Student: An arginine on a target helix, right beside a patch of aromatic and aliphatic side chains, marks this site. The target is a tetratricopeptide repeat protein from Pseudomonadota, and the binder is a nanobody.

Target sequence: MALSRLQLDRGDANGAIETLQGSAAGAQNSPDYLAFYAALLQRQSRHREAAEQYQAALRLAPQSGVWLMGMGISLQALGRNGEAQEAFRRARASNSLSAELQAFVDQRLRQLQ

Starting nanobody: QVQLQESGGGLVQPGGSLRLSCAASGSISRFELLGWYRQAPGKQRELVAAISSGRMTIYADSVKGRFTISRDNAKNTVYLQMNSLKPEDTAVYYCTALIESTNRDYWGQGTQVTVSS

The predicted pose of the binder on its target:
């Protein structure tokens, strides 16, 4: 509840409203839907909102390496480098990344020192 | 390598309909996200509609109830059915595809949609 209020007060309210209004369904808060919306936000360079949606998806499914990697990409774009490193390290440790994605994460970790 | 080609754009009167198609040169079953974005002159590119591999959909508020996105994995094609078109829908429409949120984006060249009497 407290995290939802903070998200609602900052900018997640706009993102959450757009998500609810943009889908025909009643609010579906599945981790798959949240991560899907995060990817769309990321492609619009709305990285703060994307990271918030990935984080919400990861609260429901914390072991998704792909979503951890996605969150890391947006955190890095925001200059939140320590948090991005942690997300990328968790993605690597998840054992859920393909070899190609593992290499991508390793490259991002090198960029972040 | 994946290439995306849009078709179905054109000139249409207000209230009319168009169906945009986007053919991919490779299998689209691997794409987590397929979508349509649009850009009008002097404006930023904006999301119109997107569909996931699990067929979850998201629409911009401005097109909700008027546009329908769908995908046909067997034909490697994504569609945008646009009904009740308005002059503010005038834009270049771009098909896009993404693999697993890796910043590996594929974009088509765009197709012009013009809604004018």
């Amino acid at each position: 509840m407290a995290l939802s209020r903070l998200q609602l007060d900052r900018g997640d309210a706009n993102g959450a409203i757009e998500t609810l209004q943009g889908s025909a369904a009643g609010a579906q808060n599945s981790p798959d839907y949240l991560a899907f919306y995060a990817a769309l936000l990321q492609r619009q360079s709305r990285h703060r909102e994307a990271a918030e949606q990935y984080q919400a998806a990861l609260r429901l499914a914390p072991q998704s390496g792909v979503w951890l990697m996605g969150m890391g990409i947006s955190l890095q774009a925001l200059g939140r480098n320590g948090e991005a490193q942690e997300a990328f390290r968790r993605a690597r440790a998840s054992n859920s990344l393909s070899a190609e994605l593992q290499a991508f994460v390793d490259q991002r970790l090198r960029q972040l020192q | 390598q994946v290439q995306l080609q849009e078709s179905g754009g054109g000139l249409v009167q207000p209230g009319g309909s168009l169906r945009l198609s986007c053919a991919a040169s490779g299998s689209i079953s691997r794409f987590e996200l397929l979508g349509w974005y649009r850009q009008a002159p002097g404006k930023q590119r904006e999301l119109v509609a997107a569909i996931s591999s699990g067929r979850m959909t998201i629409y911009a508020d401005s097109v909700k109830g008027r546009f329908t996105i769908s995908r046909d994995n067997a034909k490697n094609t994504v569609y945008l059915q646009m009904n009740s078109l308005k002059p503010e829908d005038t834009a270049v429409y771009y098909c896009t595809a993404l693999i697993e949120s890796t910043n590996r984006d594929y974009w088509g060249q765009g197709t012009q949609v013009t809604v004018s009497s």

How do they meet?

Tutor: That arginine is Arg43, with both chains numbered sequentially rather than by an antibody scheme. It forms a salt bridge with Asp105 in the binder's CDR3, while CDR1 and CDR2 cover the target's Tyr33, Phe36 and Leu40. All structures here are computed, and every effect rests on a model's assessment of the interface, not on measurement. Each mutant is compared with the baseline, the best design so far.

Student: What does D105Q do to the binder?

Tutor: It is predicted to weaken binding greatly. Aspartate pairs with target Arg43, whereas the glutamine mutant cannot be placed reliably. Glutamine is polar but neutral, so the lost charge is a likely cause.

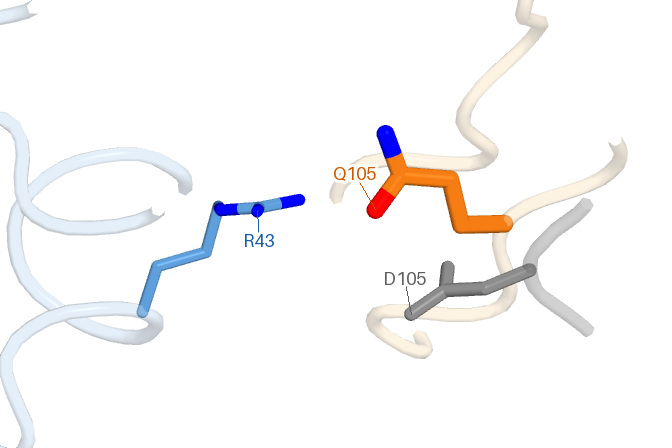
D105Q beside target Arg43, with the old side chain gray, the new one orange and target residues blue. Dashes in these pictures mark polar contacts in a single prediction; some don't hold up in repeat predictions, and the text doesn't count them.

Student: And D105E?

Tutor: It is computed to be about neutral, so the baseline stays. The binder shifts, but glutamate keeps both the packing and the salt bridge with target Arg43. Charge seems to matter more here than length.

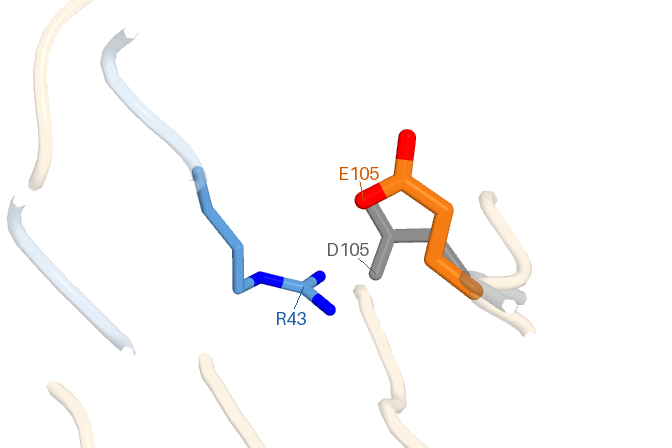
D105E beside target Arg43.

Student: What about S101T, also in CDR3?

Tutor: It performs much like the baseline in silico and is not kept. Serine has no consistent partner. In a shifted pose, threonine meets target Tyr54 and binder Asn103 reaches target Leu101, yet these extra contacts bring no clear benefit.

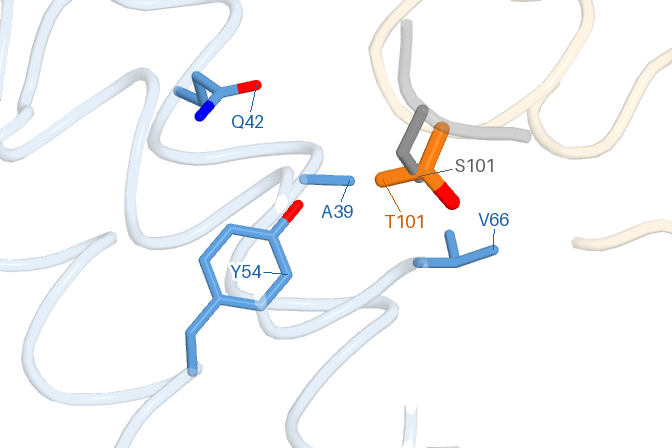
S101T with target Ala39, Gln42, Tyr54 and Val66.

Student: How does S52E in CDR2 fare?

Tutor: It is computed to be unfavorable. Serine rests against target Phe36, and with glutamate the model finds no dependable pose. A longer, charged side chain probably sits poorly against that ring.

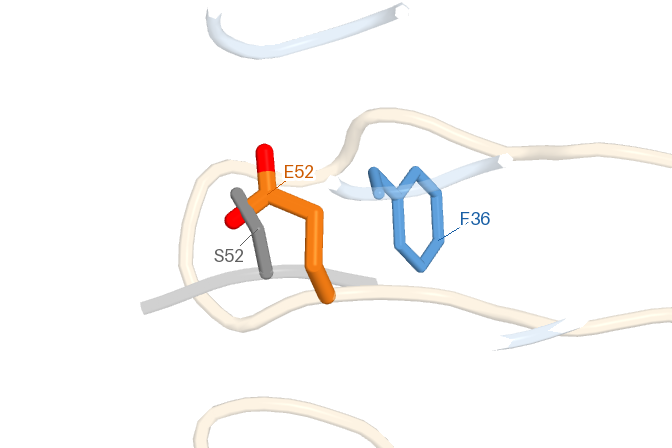
S52E next to target Phe36.

Student: And A97T in CDR3?

Tutor: This mutant underperforms in silico. Alanine only grazes target Arg43, and the mutant's placement is uncertain, so the contacts do not explain the loss.

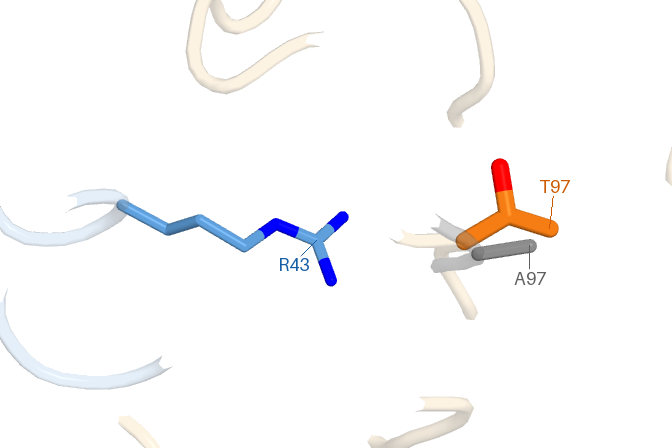
A97T overlaid on the earlier design's pose, with target Arg43.

Student: What happens with L33I in CDR1?

Tutor: It is predicted to strengthen binding and becomes the baseline. Leucine touches target Phe36, Ala39, Leu40 and Arg43, while isoleucine keeps only Phe36 as the pose moves. Branching nearer the backbone may let the binder settle better, though the contacts alone do not account for the gain.

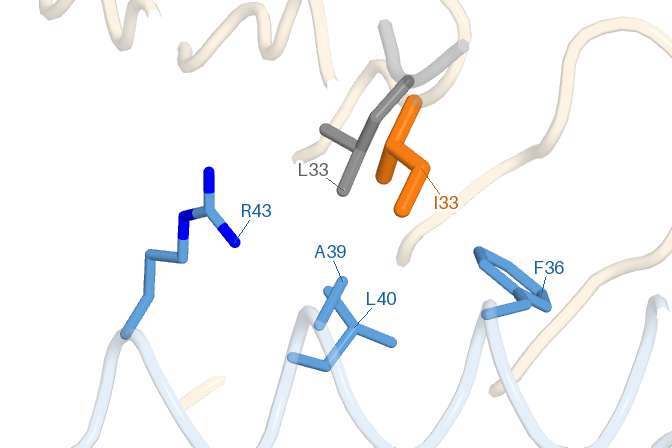
L33I with target Phe36, Ala39, Leu40 and Arg43.

Student: On that baseline, what does D105Y do?

Tutor: It is predicted to weaken binding. Tyrosine still lies against target Arg43 in an altered pose, but the salt bridge is gone. That again suggests a preference for an acid here.

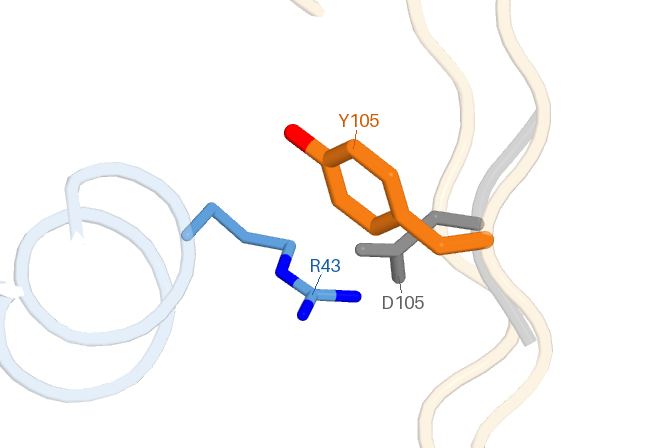
D105Y beside target Arg43.

Student: What about M56T in CDR2?

Tutor: It is computed to be strongly unfavorable. Methionine spans target Asp32, Tyr33 and Phe36, and the mutant has no trustworthy pose. Threonine is probably too short to cover that surface.

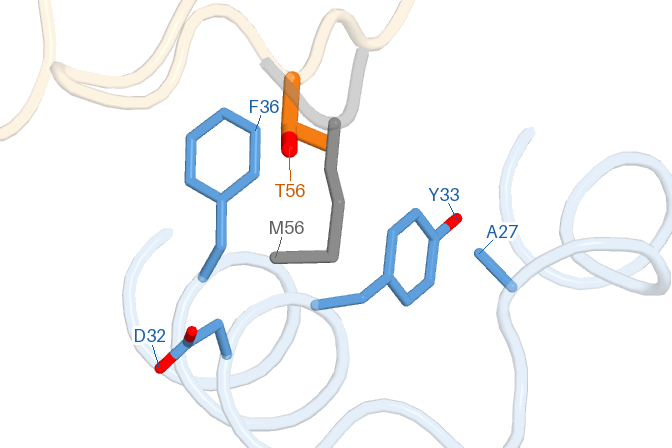
M56T with target Ala27, Asp32, Tyr33 and Phe36.

Student: And S52F?

Tutor: It underperforms badly in silico. Serine's contact with target Phe36 gives way to a complex that cannot be modelled with confidence. Aromatic rings can stack, but there may be no room for that here.

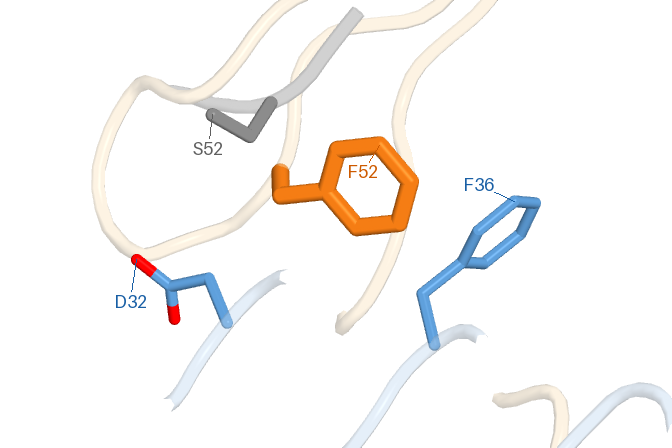
S52F with target Asp32 and Phe36.

Student: How does S52V compare with the baseline?

Tutor: It is computed to be unfavorable. Valine still touches target Phe36, but the binder moves. Its Glu32 and Glu100 gain contact with that ring, and its Ile33 with target Leu40. Meanwhile binder Ala50 and Met56 lose the ring, and Met56 also leaves target Asp32. Even modest bulk seems to disturb CDR2 packing.

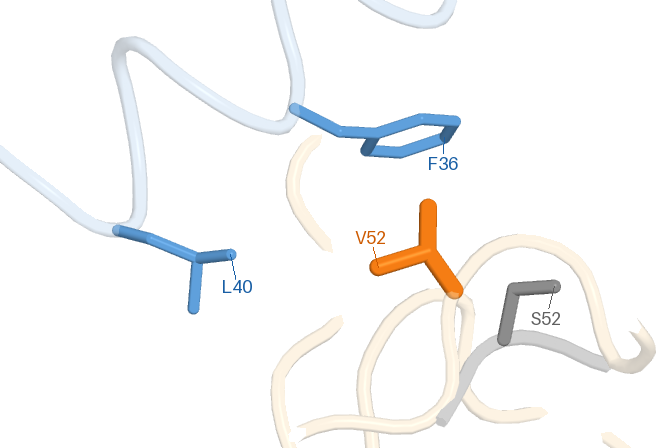
S52V with target Phe36 and Leu40, the old binder overlaid on the new pose.

Student: What does M56F do?

Tutor: It outperforms the baseline in silico and is carried forward with L33I. Phenylalanine contacts the same target residues as methionine: Asp32, Tyr33 and Phe36. A flat, rigid ring plausibly fits this aromatic patch better than a flexible chain.

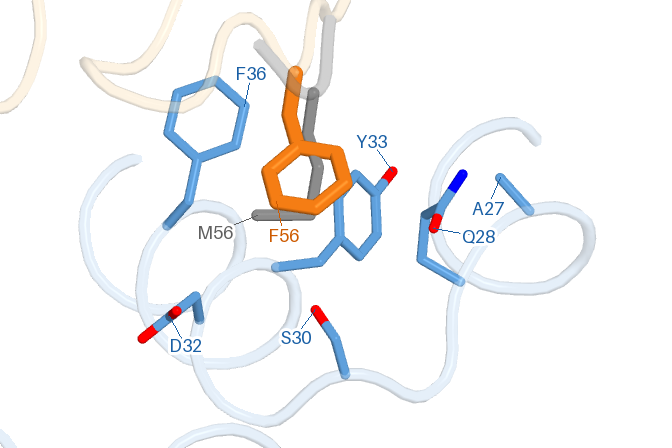
M56F with target Ala27, Gln28, Ser30, Asp32, Tyr33 and Phe36.

Student: And G54K, in the same loop?

Tutor: The substitution is computed to be favorable and joins the baseline. Glycine has no lasting contact, whereas lysine, with a shift in pose, lies against target Asp32 and forms a salt bridge. Pairing a charge at the edge of the nonpolar patch probably explains the gain.

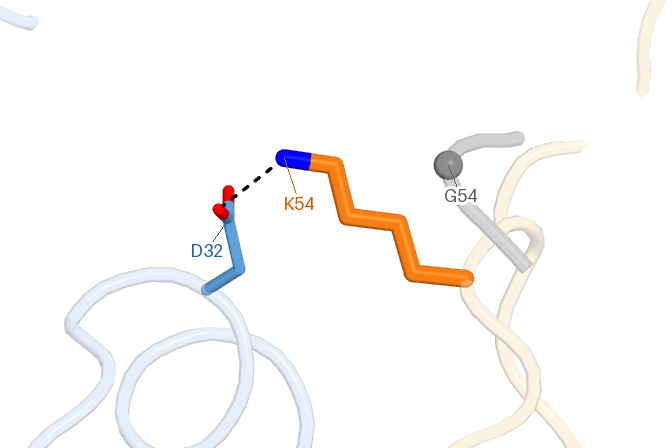
G54K beside target Asp32.

Student: What about F56Y?

Tutor: It is predicted to weaken binding sharply. Tyrosine keeps the ring's current contacts with target Ala27, Asp32, Tyr33 and Phe36, and adds a hydrogen bond to target Ser30. But the pose changes. Although binder Thr96 gains a hydrogen bond to target Arg43, binder Leu98, Thr102 and Asn103 lose their packing against target Arg43, Glu100 and Met69, respectively. Accommodating the hydroxyl may come at CDR3's expense.

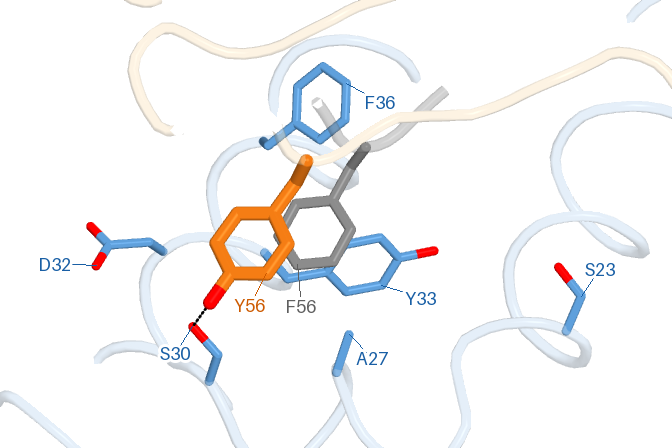
F56Y with target Ser23, Ala27, Ser30, Asp32, Tyr33 and Phe36.

Student: How does S52R fare?

Tutor: It is computed to be highly unfavorable. Arginine retains contact with target Phe36, but the binder is displaced, and its Lys54 loses both packing and salt bridge with target Asp32. The long cation may crowd or repel that lysine.

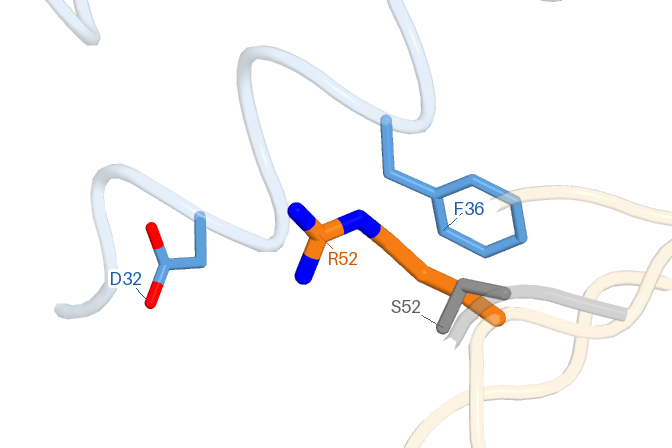
S52R with target Asp32 and Phe36.

Student: And S52A?

Tutor: It underperforms by a wide margin in silico. Alanine still meets target Phe36, and in the shifted pose binder Tyr37 gains a hydrogen bond to the backbone of target Leu40 and contacts with target Arg43 and Gln44. Those contacts do not explain the drop. Nor can bulk, so serine's hydroxyl may matter, perhaps for loop shape.

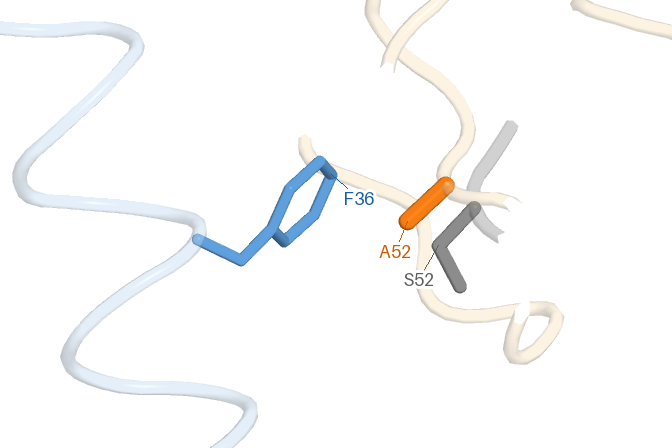
S52A next to target Phe36.

Student: What does N103Y do in CDR3?

Tutor: It is predicted to strengthen binding and enters the baseline. Asparagine hydrogen-bonds to target Arg43 and touches Met69. Tyrosine instead hydrogen-bonds to target Glu100 and lies against that residue, Leu101 and Phe104. As the pose adjusts, binder Phe56 gains target Ser30, and binder Asp105 loses packing with Arg43 but keeps the salt bridge. A ring with a polar tip seems suited to this mixed surface.

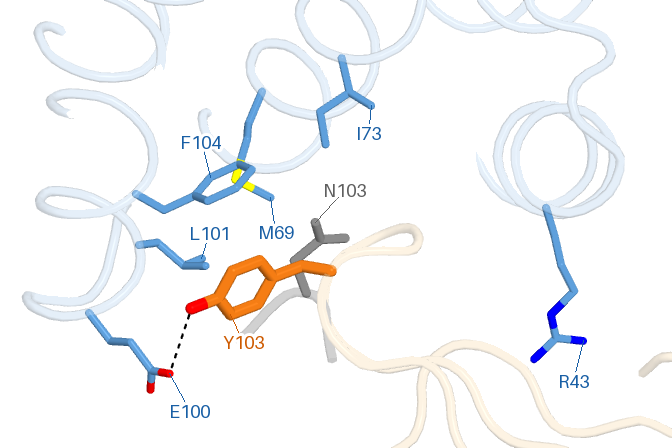
N103Y with target Arg43, Met69, Ile73, Glu100, Leu101 and Phe104.

Student: What about T57S in CDR2?

Tutor: It is computed to be very unfavorable. Threonine's backbone hydrogen-bonds to target Ser23, while serine merely brushes target Phe36. The binder moves, its Phe56 leaving target Ala27 and Ser30 as its Thr102 gains target Ala39. Threonine's methyl group may help hold CDR2 in position.

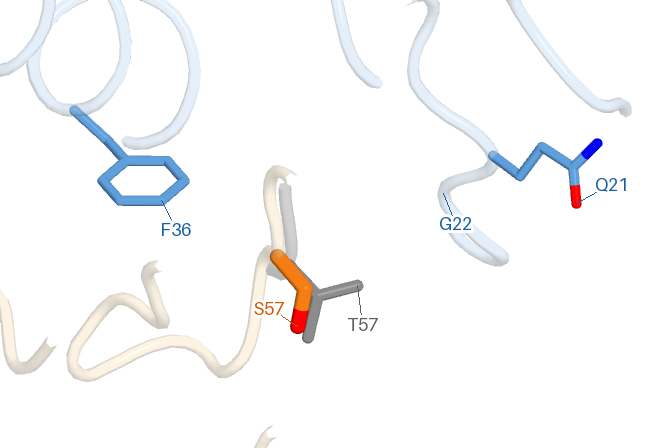
T57S with target Gln21, Gly22 and Phe36.

Student: And L98R in CDR3?

Tutor: It underperforms in silico. Leucine sits against target Ala39 and Arg43, but arginine only skims Ala39 and Gln42. Lost packing and a positive charge near Arg43 are plausible causes.

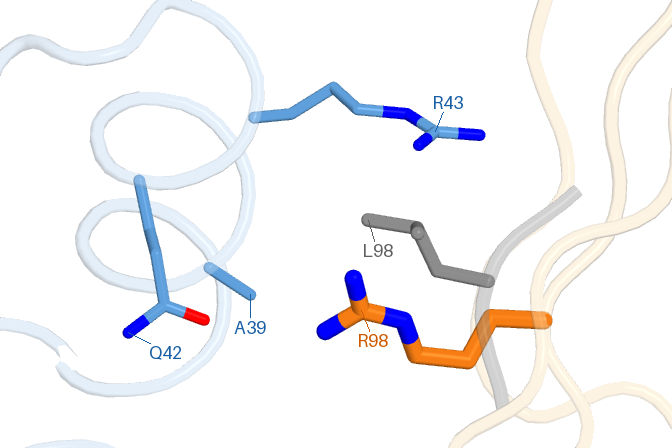
L98R with target Ala39, Gln42 and Arg43.

Student: What happens with F56G?

Tutor: It is predicted to weaken binding severely. The ring covers target Ala27, Ser30, Asp32, Tyr33 and Phe36, whereas glycine scarcely reaches Phe36. In the changed pose, binder Lys54 loses its packing and salt bridge with target Asp32. Framework residues Tyr37, Arg45 and Leu47 gain hydrogen bonds to target Leu40, Arg43 and Gln44, apparently too little to replace the ring.

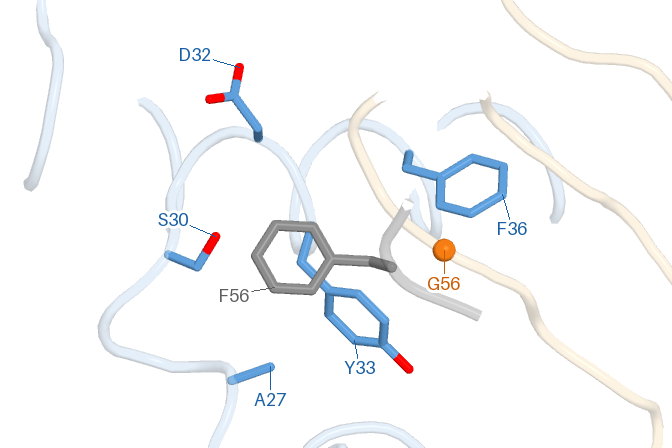
F56G with target Ala27, Ser30, Asp32, Tyr33 and Phe36.

Student: Which design ranks best overall?

Tutor: The one carrying L33I, G54K, M56F and N103Y. It far outperforms the start in silico, and its interface is predicted with confidence.

Its sequence: QVQLQESGGGLVQPGGSLRLSCAASGSISRFEILGWYRQAPGKQRELVAAISSKRFTIYADSVKGRFTISRDNAKNTVYLQMNSLKPEDTAVYYCTALIESTYRDYWGQGTQVTVSS

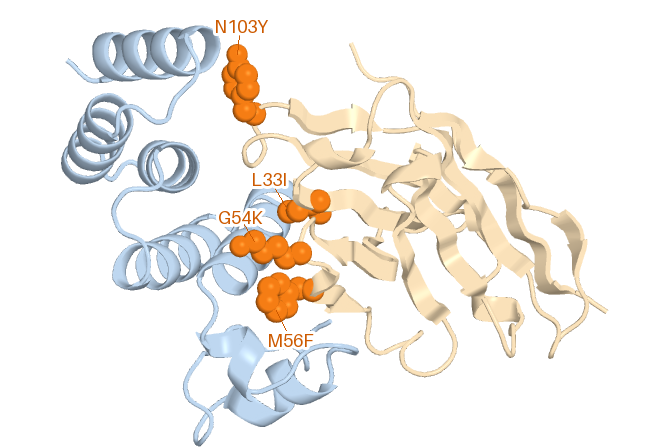
The whole final complex, with the target pale blue, the binder pale orange and side chains that differ from the start as orange spheres.

Student: So what does this target want from a binder?

Tutor: The predictions favor nonpolar cover for the target's Tyr33, Phe36 and Leu40, supplied by binder Ile33, Ala50, Phe56 and Ile58. Around that patch they favor complementary charges: lysine at binder position 54 for target Asp32, and an acid at 105 for target Arg43, with leucine at 98 alongside. They also favor tyrosine at binder 103, facing target Glu100, Leu101 and Phe104, and keeping binder Ser52, Thr57 and Ala97.

They disfavor removing the binder's charge at 105, putting arginine at 98, and either shrinking the side chain at 56 or adding a hydroxyl to its ring. At binder position 52, both smaller and larger replacements fare worse, so the predictions favor leaving serine against target Phe36.